Substitutions in an antibody Fv against an ArsR family regulator

Target sequence: MSPAVLRTTILAELAGAPHGTLTQEGLLTCVCQRLPGTTLADLRQELSWLRDRRLADYVPAPLDDDARTWTITTTGRAALKQ

Starting Fv: VH: EVQLVQSGAEVKKPGASVKVSCKASGYTISEYGIYWVRQAPGQGLEWIGEIWPFIDLINFNEKFKSRATLTVDTSTSTAYLELSSLRSEDTAVYYCARIGSDSYWGQGTLVTVSS VL: DIQMTQSPSSLSASVGDRVTITCKASQNINFQLAWFQQKPGKAPKGLIRSASTLLSGVPSRFSGSGSGTDFTLTISSLQPEDFATYYCQQYYDPPLTFGQGTKVEIK

Predicted complex (target, then binder):
Amino acid sequence: MSPAVLRTTILAELAGAPHGTLTQEGLLTCVCQRLPGTTLADLRQELSWLRDRRLADYVPAPLDDDARTWTITTTGRAALKQ
Amino acid sequence: EVQLVQSGAEVKKPGASVKVSCKASGYTISEYGIYWVRQAPGQGLEWIGEIWPFIDLINFNEKFKSRATLTVDTSTSTAYLELSSLRSEDTAVYYCARIGSDSYWGQGTLVTVSS
Amino acid sequence: DIQMTQSPSSLSASVGDRVTITCKASQNINFQLAWFQQKPGKAPKGLIRSASTLLSGVPSRFSGSGSGTDFTLTISSLQPEDFATYYCQQYYDPPLTFGQGTKVEIK
């Protein structure tokens, strides 16, 4: 599976979610339904790529540093429509 | 070692245009967004606009939209800001910056508009 | 457009002081706020993104907090190299906007 396909799938799942936001666990579940065999490591790598370019970001989890909630940005929504 | 190196200072008359260059090294210029910011003498920072080559997206501050053009030349790894119909209030230092996890800014280009 | 208002506009402080700068957005920007430092004659330098994430190479005496509309930059023990102007910037929605800046001066 190409990184570009995974990136597009991540953004699409975030864009379809309430407030453009999913927990990392929920995102993996949704992505795996479209792209069977996606690992958490694959997801983390592409989420890092997207965050580095401000296409996605995570919402701090003040009570649980390991729980990340990801949100799509305005630029990420624009990237999806291209 | 990401670097953004801008063209030298410019002196222009009102009504002219200026084209400021921003040469990127240490990464592939088309993989990141670049935004342009200016700072008039003694004033704060003002966002002009941004260009995202890999998604063909350009956004402008409405104040500049009719006079500003942003481009990227991937073959020379150079971004450009062109500002037309210059006025004295356009006198400022113009900066390019790469949008991402780290902060990379050009050194600034002083554009002076005087009659 | 989202307006960013910083407070105070300037302050005087001594080396070792705790300095707090606030930034208020005219609407909810979630956590999509950055802080920059600028010294005279130099380009801005990023300090913080996502309201509280320290950028690489930035000293740990800098910290950011806040969400929604109210944000704070704190310098826990001011150093001589920290005398500069500080700007917040929202990147939630274009056009991107900066606060007007806070000048931190030697008392």

The target is an ArsR family transcriptional regulator from Opitutaceae. The site covers a charged, largely helical stretch (W49, R51, D52, R53, R54), a strand with the loop after it (D57 to P60), and a second helix with its exit (T74 to Q82). Binder residues are labelled HC for heavy chain or LC for light chain, and unlabelled residues belong to the target. Numbering is sequential along each chain, not by an antibody scheme.

At the start, CDR-H1 and CDR-H3 meet target D52 to R54, and CDR-H2 lies across W49, R53, L55 and the second helix. The light chain reaches R51, R54, the strand and T74. All structures, and all calls on whether binding rises, falls or holds, come from computation rather than measurement. Each mutant is built on and compared with the working design, the best one up to that point.

1. HC D56E with HC L57A, both in CDR-H2, gives a predicted loss. Position 56 only grazes target Q82 with either acid. The leucine rests against target A78, whereas alanine makes no lasting contact, and HC F54 also leaves R53. Lost nonpolar contact is a likely cause, although neither substitution is tested alone. The starting Fv remains the working design.

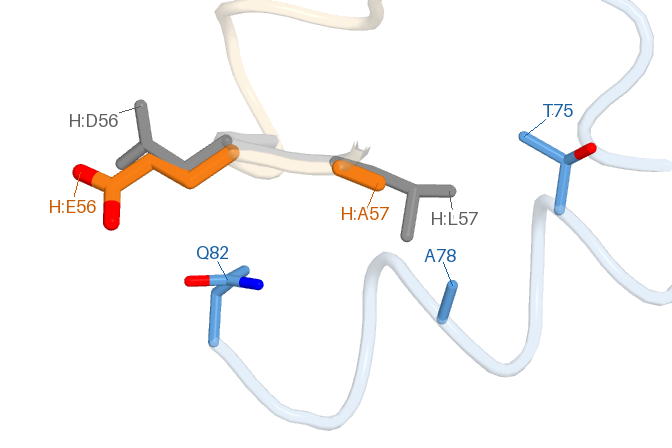
HC L57A and HC D56E near target T75, A78 and Q82, with old side chains gray, new ones orange and target residues blue. Only one of the repeated predictions is pictured each time, with dashes for its possible hydrogen bonds; only those that persist from model to model count as bonds in the text.

2. LC F31T, in CDR-L1, has a strongly negative predicted effect. The phenylalanine covers target V59 and P60, and a small polar threonine is probably a poor partner for that nonpolar patch. The mutant cannot be placed reliably on the target, so its contacts are unknown. The phenylalanine stays.

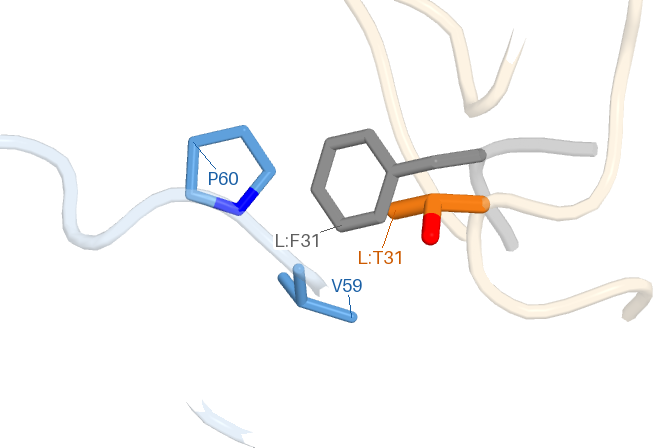
LC F31T beside target V59 and P60.

3. HC I99H, in CDR-H3, is expected to hurt. Isoleucine lies against target R54, which histidine hardly reaches. HC F54 also loses R53, and LC T53 loses its hydrogen bond to R51. A flat, polar ring may fit this spot less well than a branched aliphatic group, and it is not kept.

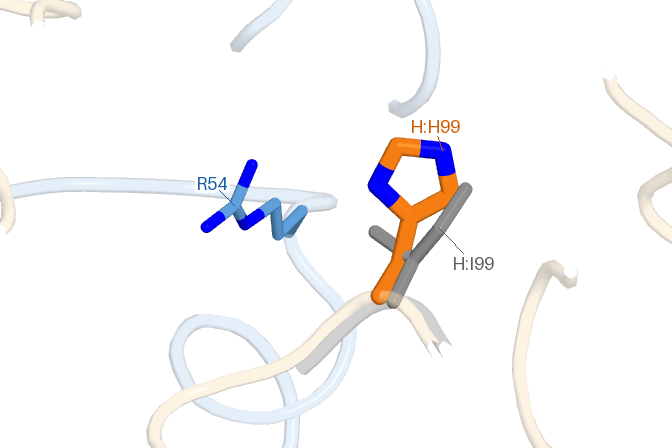
HC I99H next to target R54.

4. LC Q32E, in CDR-L1, yields a predicted gain. The glutamine only brushes target D57 and T73. The glutamate sits close to D57, a pairing of like charges that does not explain the result. The benefit may be indirect, since neighbouring LC F31 gains contact with D57 and Y58. This mutant becomes the working design.

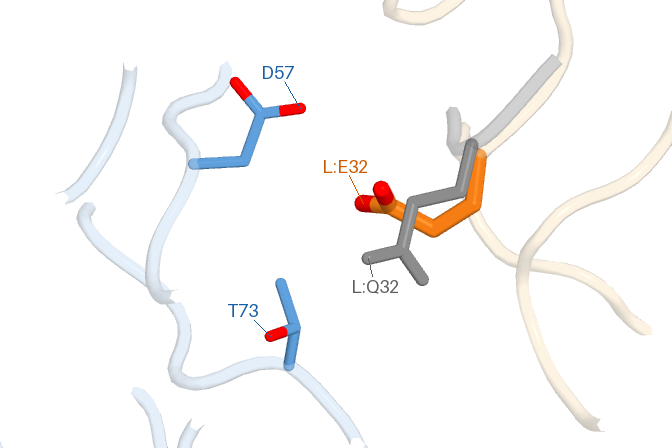
LC Q32E with target D57 and T73.

5. HC W52F, in CDR-H2, makes a better predicted binder. Tryptophan touches target R53 and T75, and phenylalanine keeps only T75. HC E50 now forms a salt bridge with R54, while HC F54 leaves L55 and HC S101 loses part of its contact with D52. The smaller ring may let the surfaces settle together more comfortably while staying nonpolar. The substitution is carried forward.

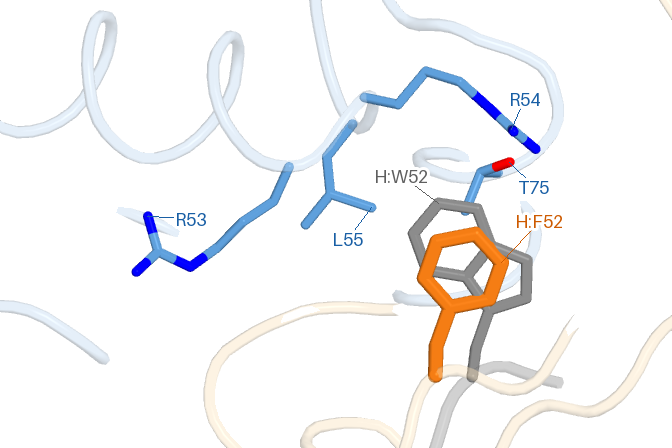
HC W52F among target R53, R54, L55 and T75.

6. LC R49Y, a framework substitution, leaves predicted binding about level. Tyrosine replaces a like-charge approach to target R51 with a hydrogen bond and close packing. That looks favorable locally, but the salt bridge from HC E50 to R54 disappears, and the two effects may cancel. The working design keeps its arginine.

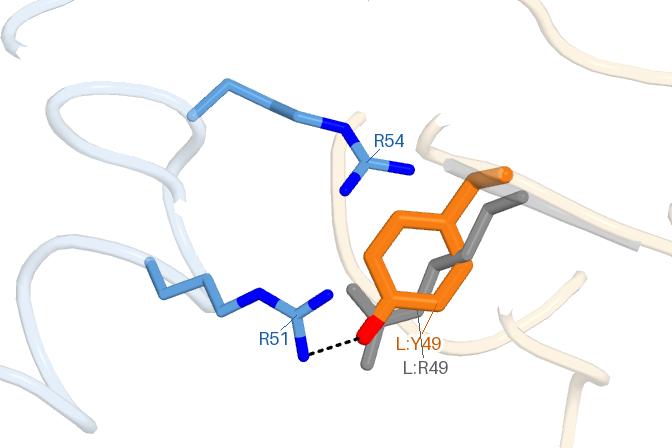
LC R49Y with target R51 and R54.

7. HC F52Y scores below the working design in the prediction. Both rings sit against target T75, and the contacts show no difference to account for the drop. The added hydroxyl may bring unwanted bulk or polarity without finding a partner on the target. Phenylalanine is retained.

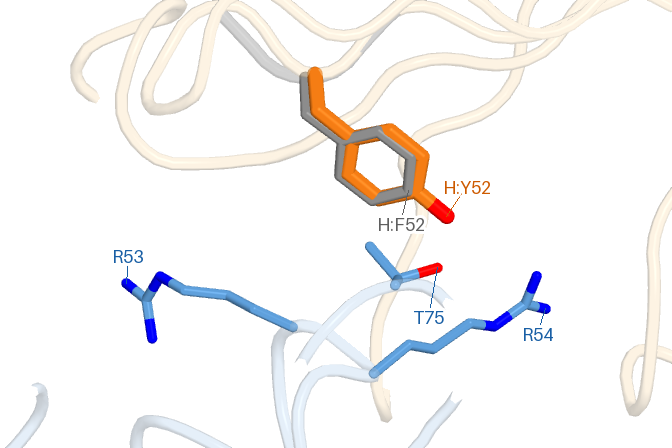
HC F52Y near target R53, R54 and T75.

8. HC E31D with HC F52R produces a large predicted loss. In CDR-H1, position 31 keeps its backbone hydrogen bond to target R53. The new arginine touches T75 and bonds to the R53 backbone, but the HC E50 salt bridge to R54 is lost. Positive charge beside two target arginines is the likelier problem, though the pair is not separated. Both are dropped.

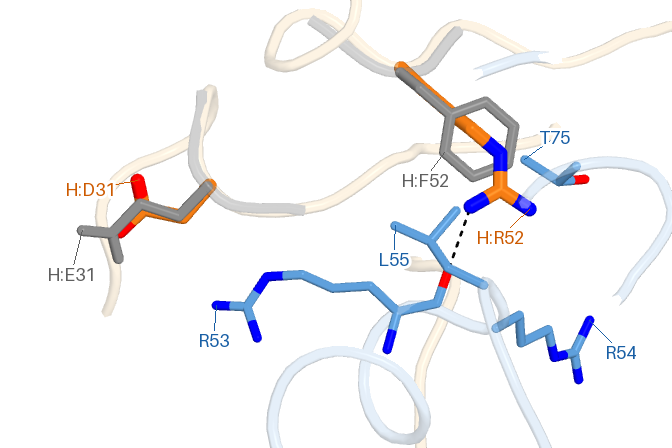
HC F52R and HC E31D with target R53, R54, L55 and T75.

9. HC Y32D, in CDR-H1, is expected to hurt badly. The tyrosine hydrogen-bonds to target D52 and lies against both D52 and R53. Aspartate offers only a salt bridge to R53, and the light chain loses hydrogen bonds to D57 and T74. An ion pair apparently cannot replace a ring that supplies both broad contact and a hydroxyl. The tyrosine stays.

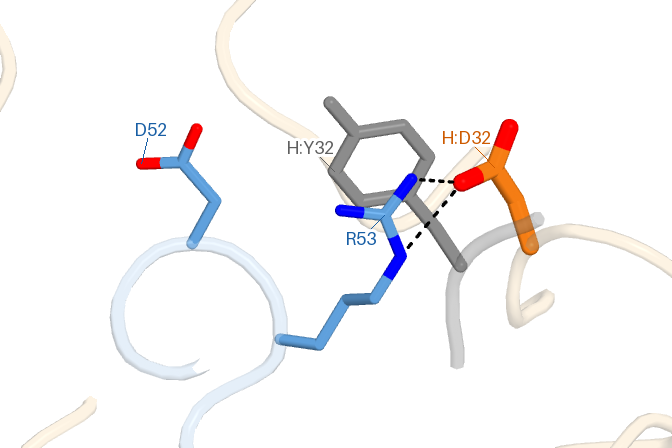
HC Y32D facing target D52 and R53.

10. HC S101R, in CDR-H3, is predicted to be roughly neutral. Serine hydrogen-bonds to target D52 through its side chain and backbone. Arginine instead lies along D52 and forms a salt bridge with it, and LC R49 pairs with D52 too, while HC Y32 loses its packing there. One way of holding the aspartate seems to be traded for another, and the working design is unchanged.

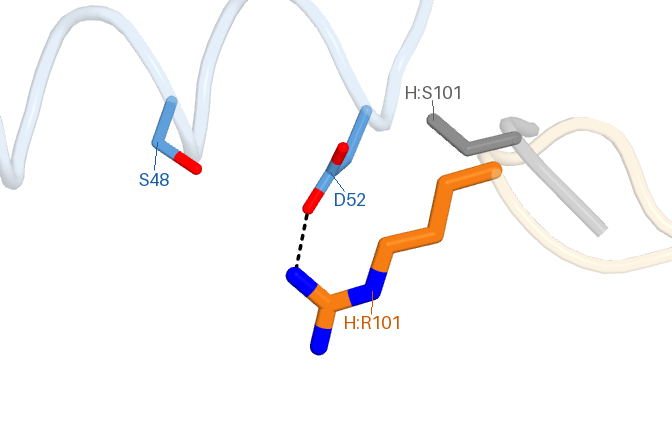
HC S101R near target S48 and D52.

11. LC P94I, in CDR-L3, makes little predicted difference. By now the proline only skims target T74, and isoleucine has no stable contact with the target. The position appears peripheral, with little to lose, and the substitution is not adopted.

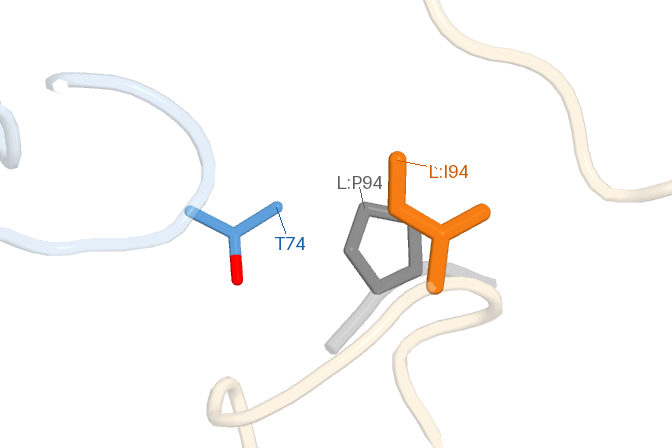
LC P94I beside target T74.

12. HC F52L comes out about even with the working design in predicted binding. Leucine makes lighter contact with target T75 than phenylalanine does, so an aromatic ring seems unnecessary. Together with the tryptophan, tyrosine and arginine variants, this suggests a preference for a medium-sized, wholly nonpolar side chain. Phenylalanine remains in place.

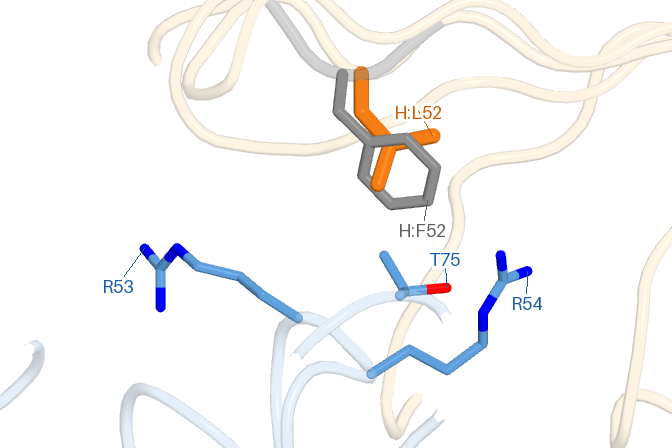
HC F52L near target R53, R54 and T75.

13. HC F54I with LC E32S makes a much poorer predicted binder. In CDR-H2, phenylalanine spans target W49 and R53, but isoleucine reaches only W49. The serine has just a glancing contact with D57, and LC F31 loses the contacts with D57 and Y58 that came with the glutamate. Both chains give up packing, so the loss cannot be assigned to either substitution. Neither is kept.

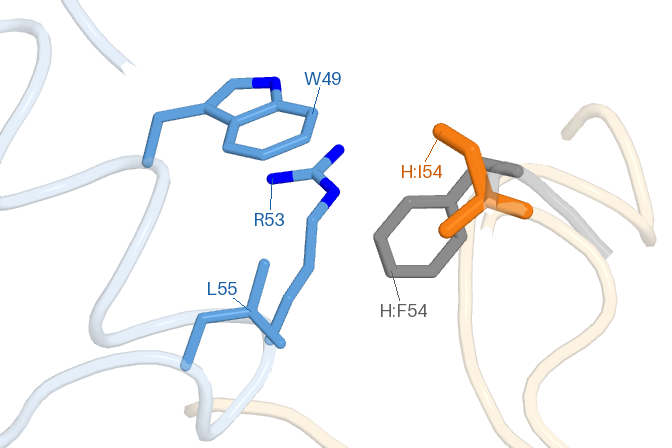
HC F54I with target W49, R53 and L55.

14. HC I99D has a negative predicted effect. Aspartate keeps the contact with target R54 and adds a salt bridge, so the contacts alone do not explain the loss. Burying a charge may cost more than the pairing returns, especially as HC E50 already engages R54. Both polar replacements tried here fall short of isoleucine, which stays.

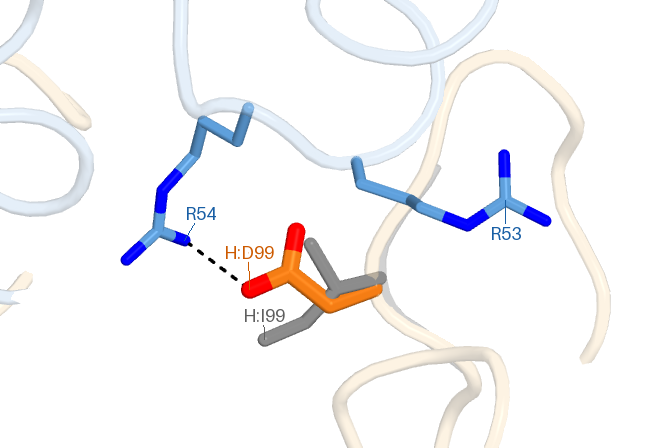
HC I99D next to target R53 and R54.

15. LC Y92R, in CDR-L3, brings no clear predicted change. The tyrosine's hydrogen bond to target T74 is made through its backbone, and with arginine only a faint contact remains. Neither that bond nor the ring appears essential. The working design keeps tyrosine.

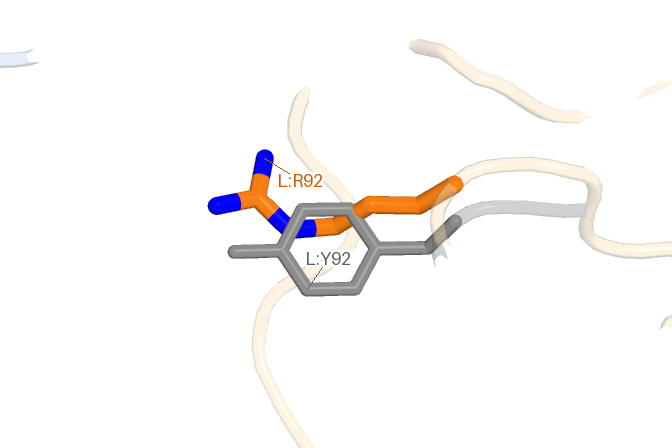
LC Y92R, with no target residue close enough to be drawn.

16. LC F31L is expected neither to help nor to hurt appreciably. Phenylalanine lies across target D57, Y58 and V59, while leucine covers V59 and P60, and the backbone bond from LC Y92 to T74 is lost. Set against the threonine result, this implies that a sizeable hydrophobic group matters more than aromaticity. Phenylalanine is kept.

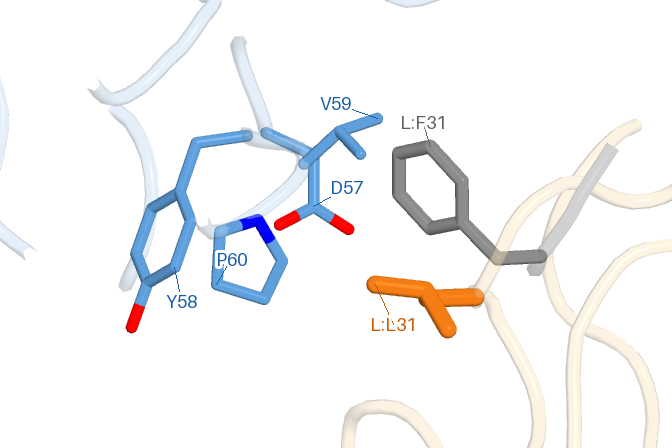
LC F31L along target D57, Y58, V59 and P60.

17. HC S101N with LC Y91F has a positive predicted effect. Asparagine keeps the backbone hydrogen bond to target D52 and exchanges serine's side-chain bond for closer packing. In CDR-L3, phenylalanine lies against R54 as tyrosine did, while HC I99 loses its contact with R54. A snugger fit at D52 or removal of the hydroxyl near R54 could be responsible, and neither is isolated. Both enter the working design.

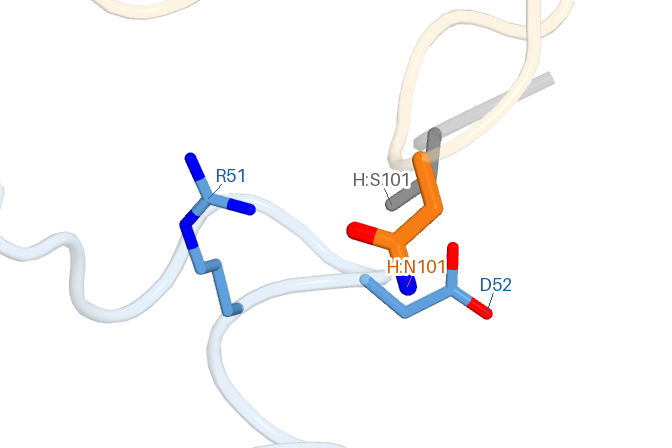
HC S101N with target R51 and D52.

18. HC E31D with HC P53L leaves the prediction essentially unchanged. Either acid at position 31 bonds to target R53 through its backbone, and position 53 in CDR-H2 stays clear of the target. LC S50 loses its hydrogen bond to R51 at no evident net cost. Tolerance of HC E31D here adds to the suspicion that HC F52R caused the loss in mutant 8. The pair is not adopted.

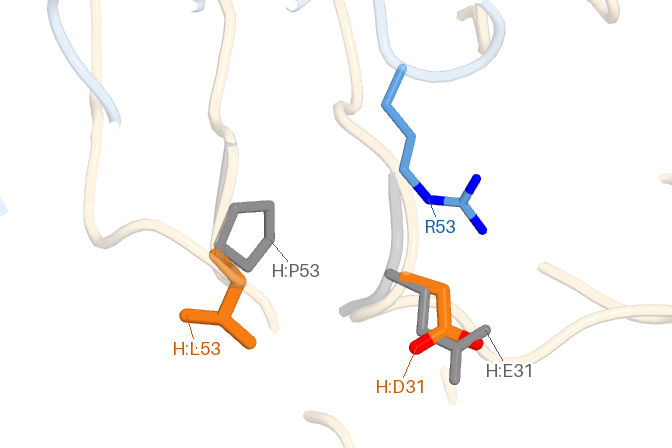
HC E31D and HC P53L with target R53.

The best design overall is mutant 17, which carries HC W52F, HC S101N, LC Q32E and LC Y91F. It is a far better predicted binder than the starting Fv, and its interface is modelled with confidence.

Final Fv: VH: EVQLVQSGAEVKKPGASVKVSCKASGYTISEYGIYWVRQAPGQGLEWIGEIFPFIDLINFNEKFKSRATLTVDTSTSTAYLELSSLRSEDTAVYYCARIGNDSYWGQGTLVTVSS VL: DIQMTQSPSSLSASVGDRVTITCKASQNINFELAWFQQKPGKAPKGLIRSASTLLSGVPSRFSGSGSGTDFTLTISSLQPEDFATYYCQQFYDPPLTFGQGTKVEIK

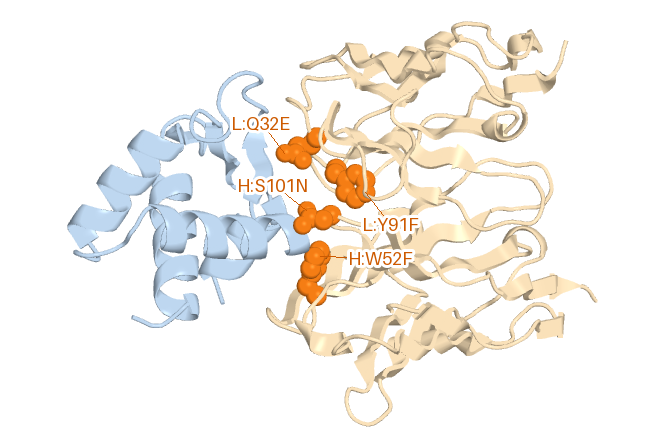
The final complex, with the target pale blue, the binder pale orange and side chains that differ from the start as orange spheres.

Against this target, the predictions favor nonpolar and aromatic side chains laid over a charged surface. They favor tyrosine at HC 32 across target D52 and R53, phenylalanine or leucine at HC 52 by T75, and phenylalanine or leucine at LC 31 over V59. Isoleucine is preferred to the polar residues tried at HC 99. HC F54 on W49 and R53 and HC L57 on A78 look worth keeping, though each was changed only in a pair.

Glutamate is favored over glutamine at LC 32 despite nearby D57, and HC N101 with LC F91 is favored as a combination. In the final model, HC E50 pairs with target R54, while LC R49, LC S50 and LC T53 make polar contacts around R51 and D57. LC 49, LC 92 and LC 94 tolerate the replacements tried.

The predictions disfavor a small polar residue at LC 31 and tryptophan, tyrosine or probably arginine at HC 52. They also argue against adding charges simply to match the target's, since the new salt bridges from HC 32, HC 99 and HC 101 bring a large predicted loss, a loss and no change, respectively.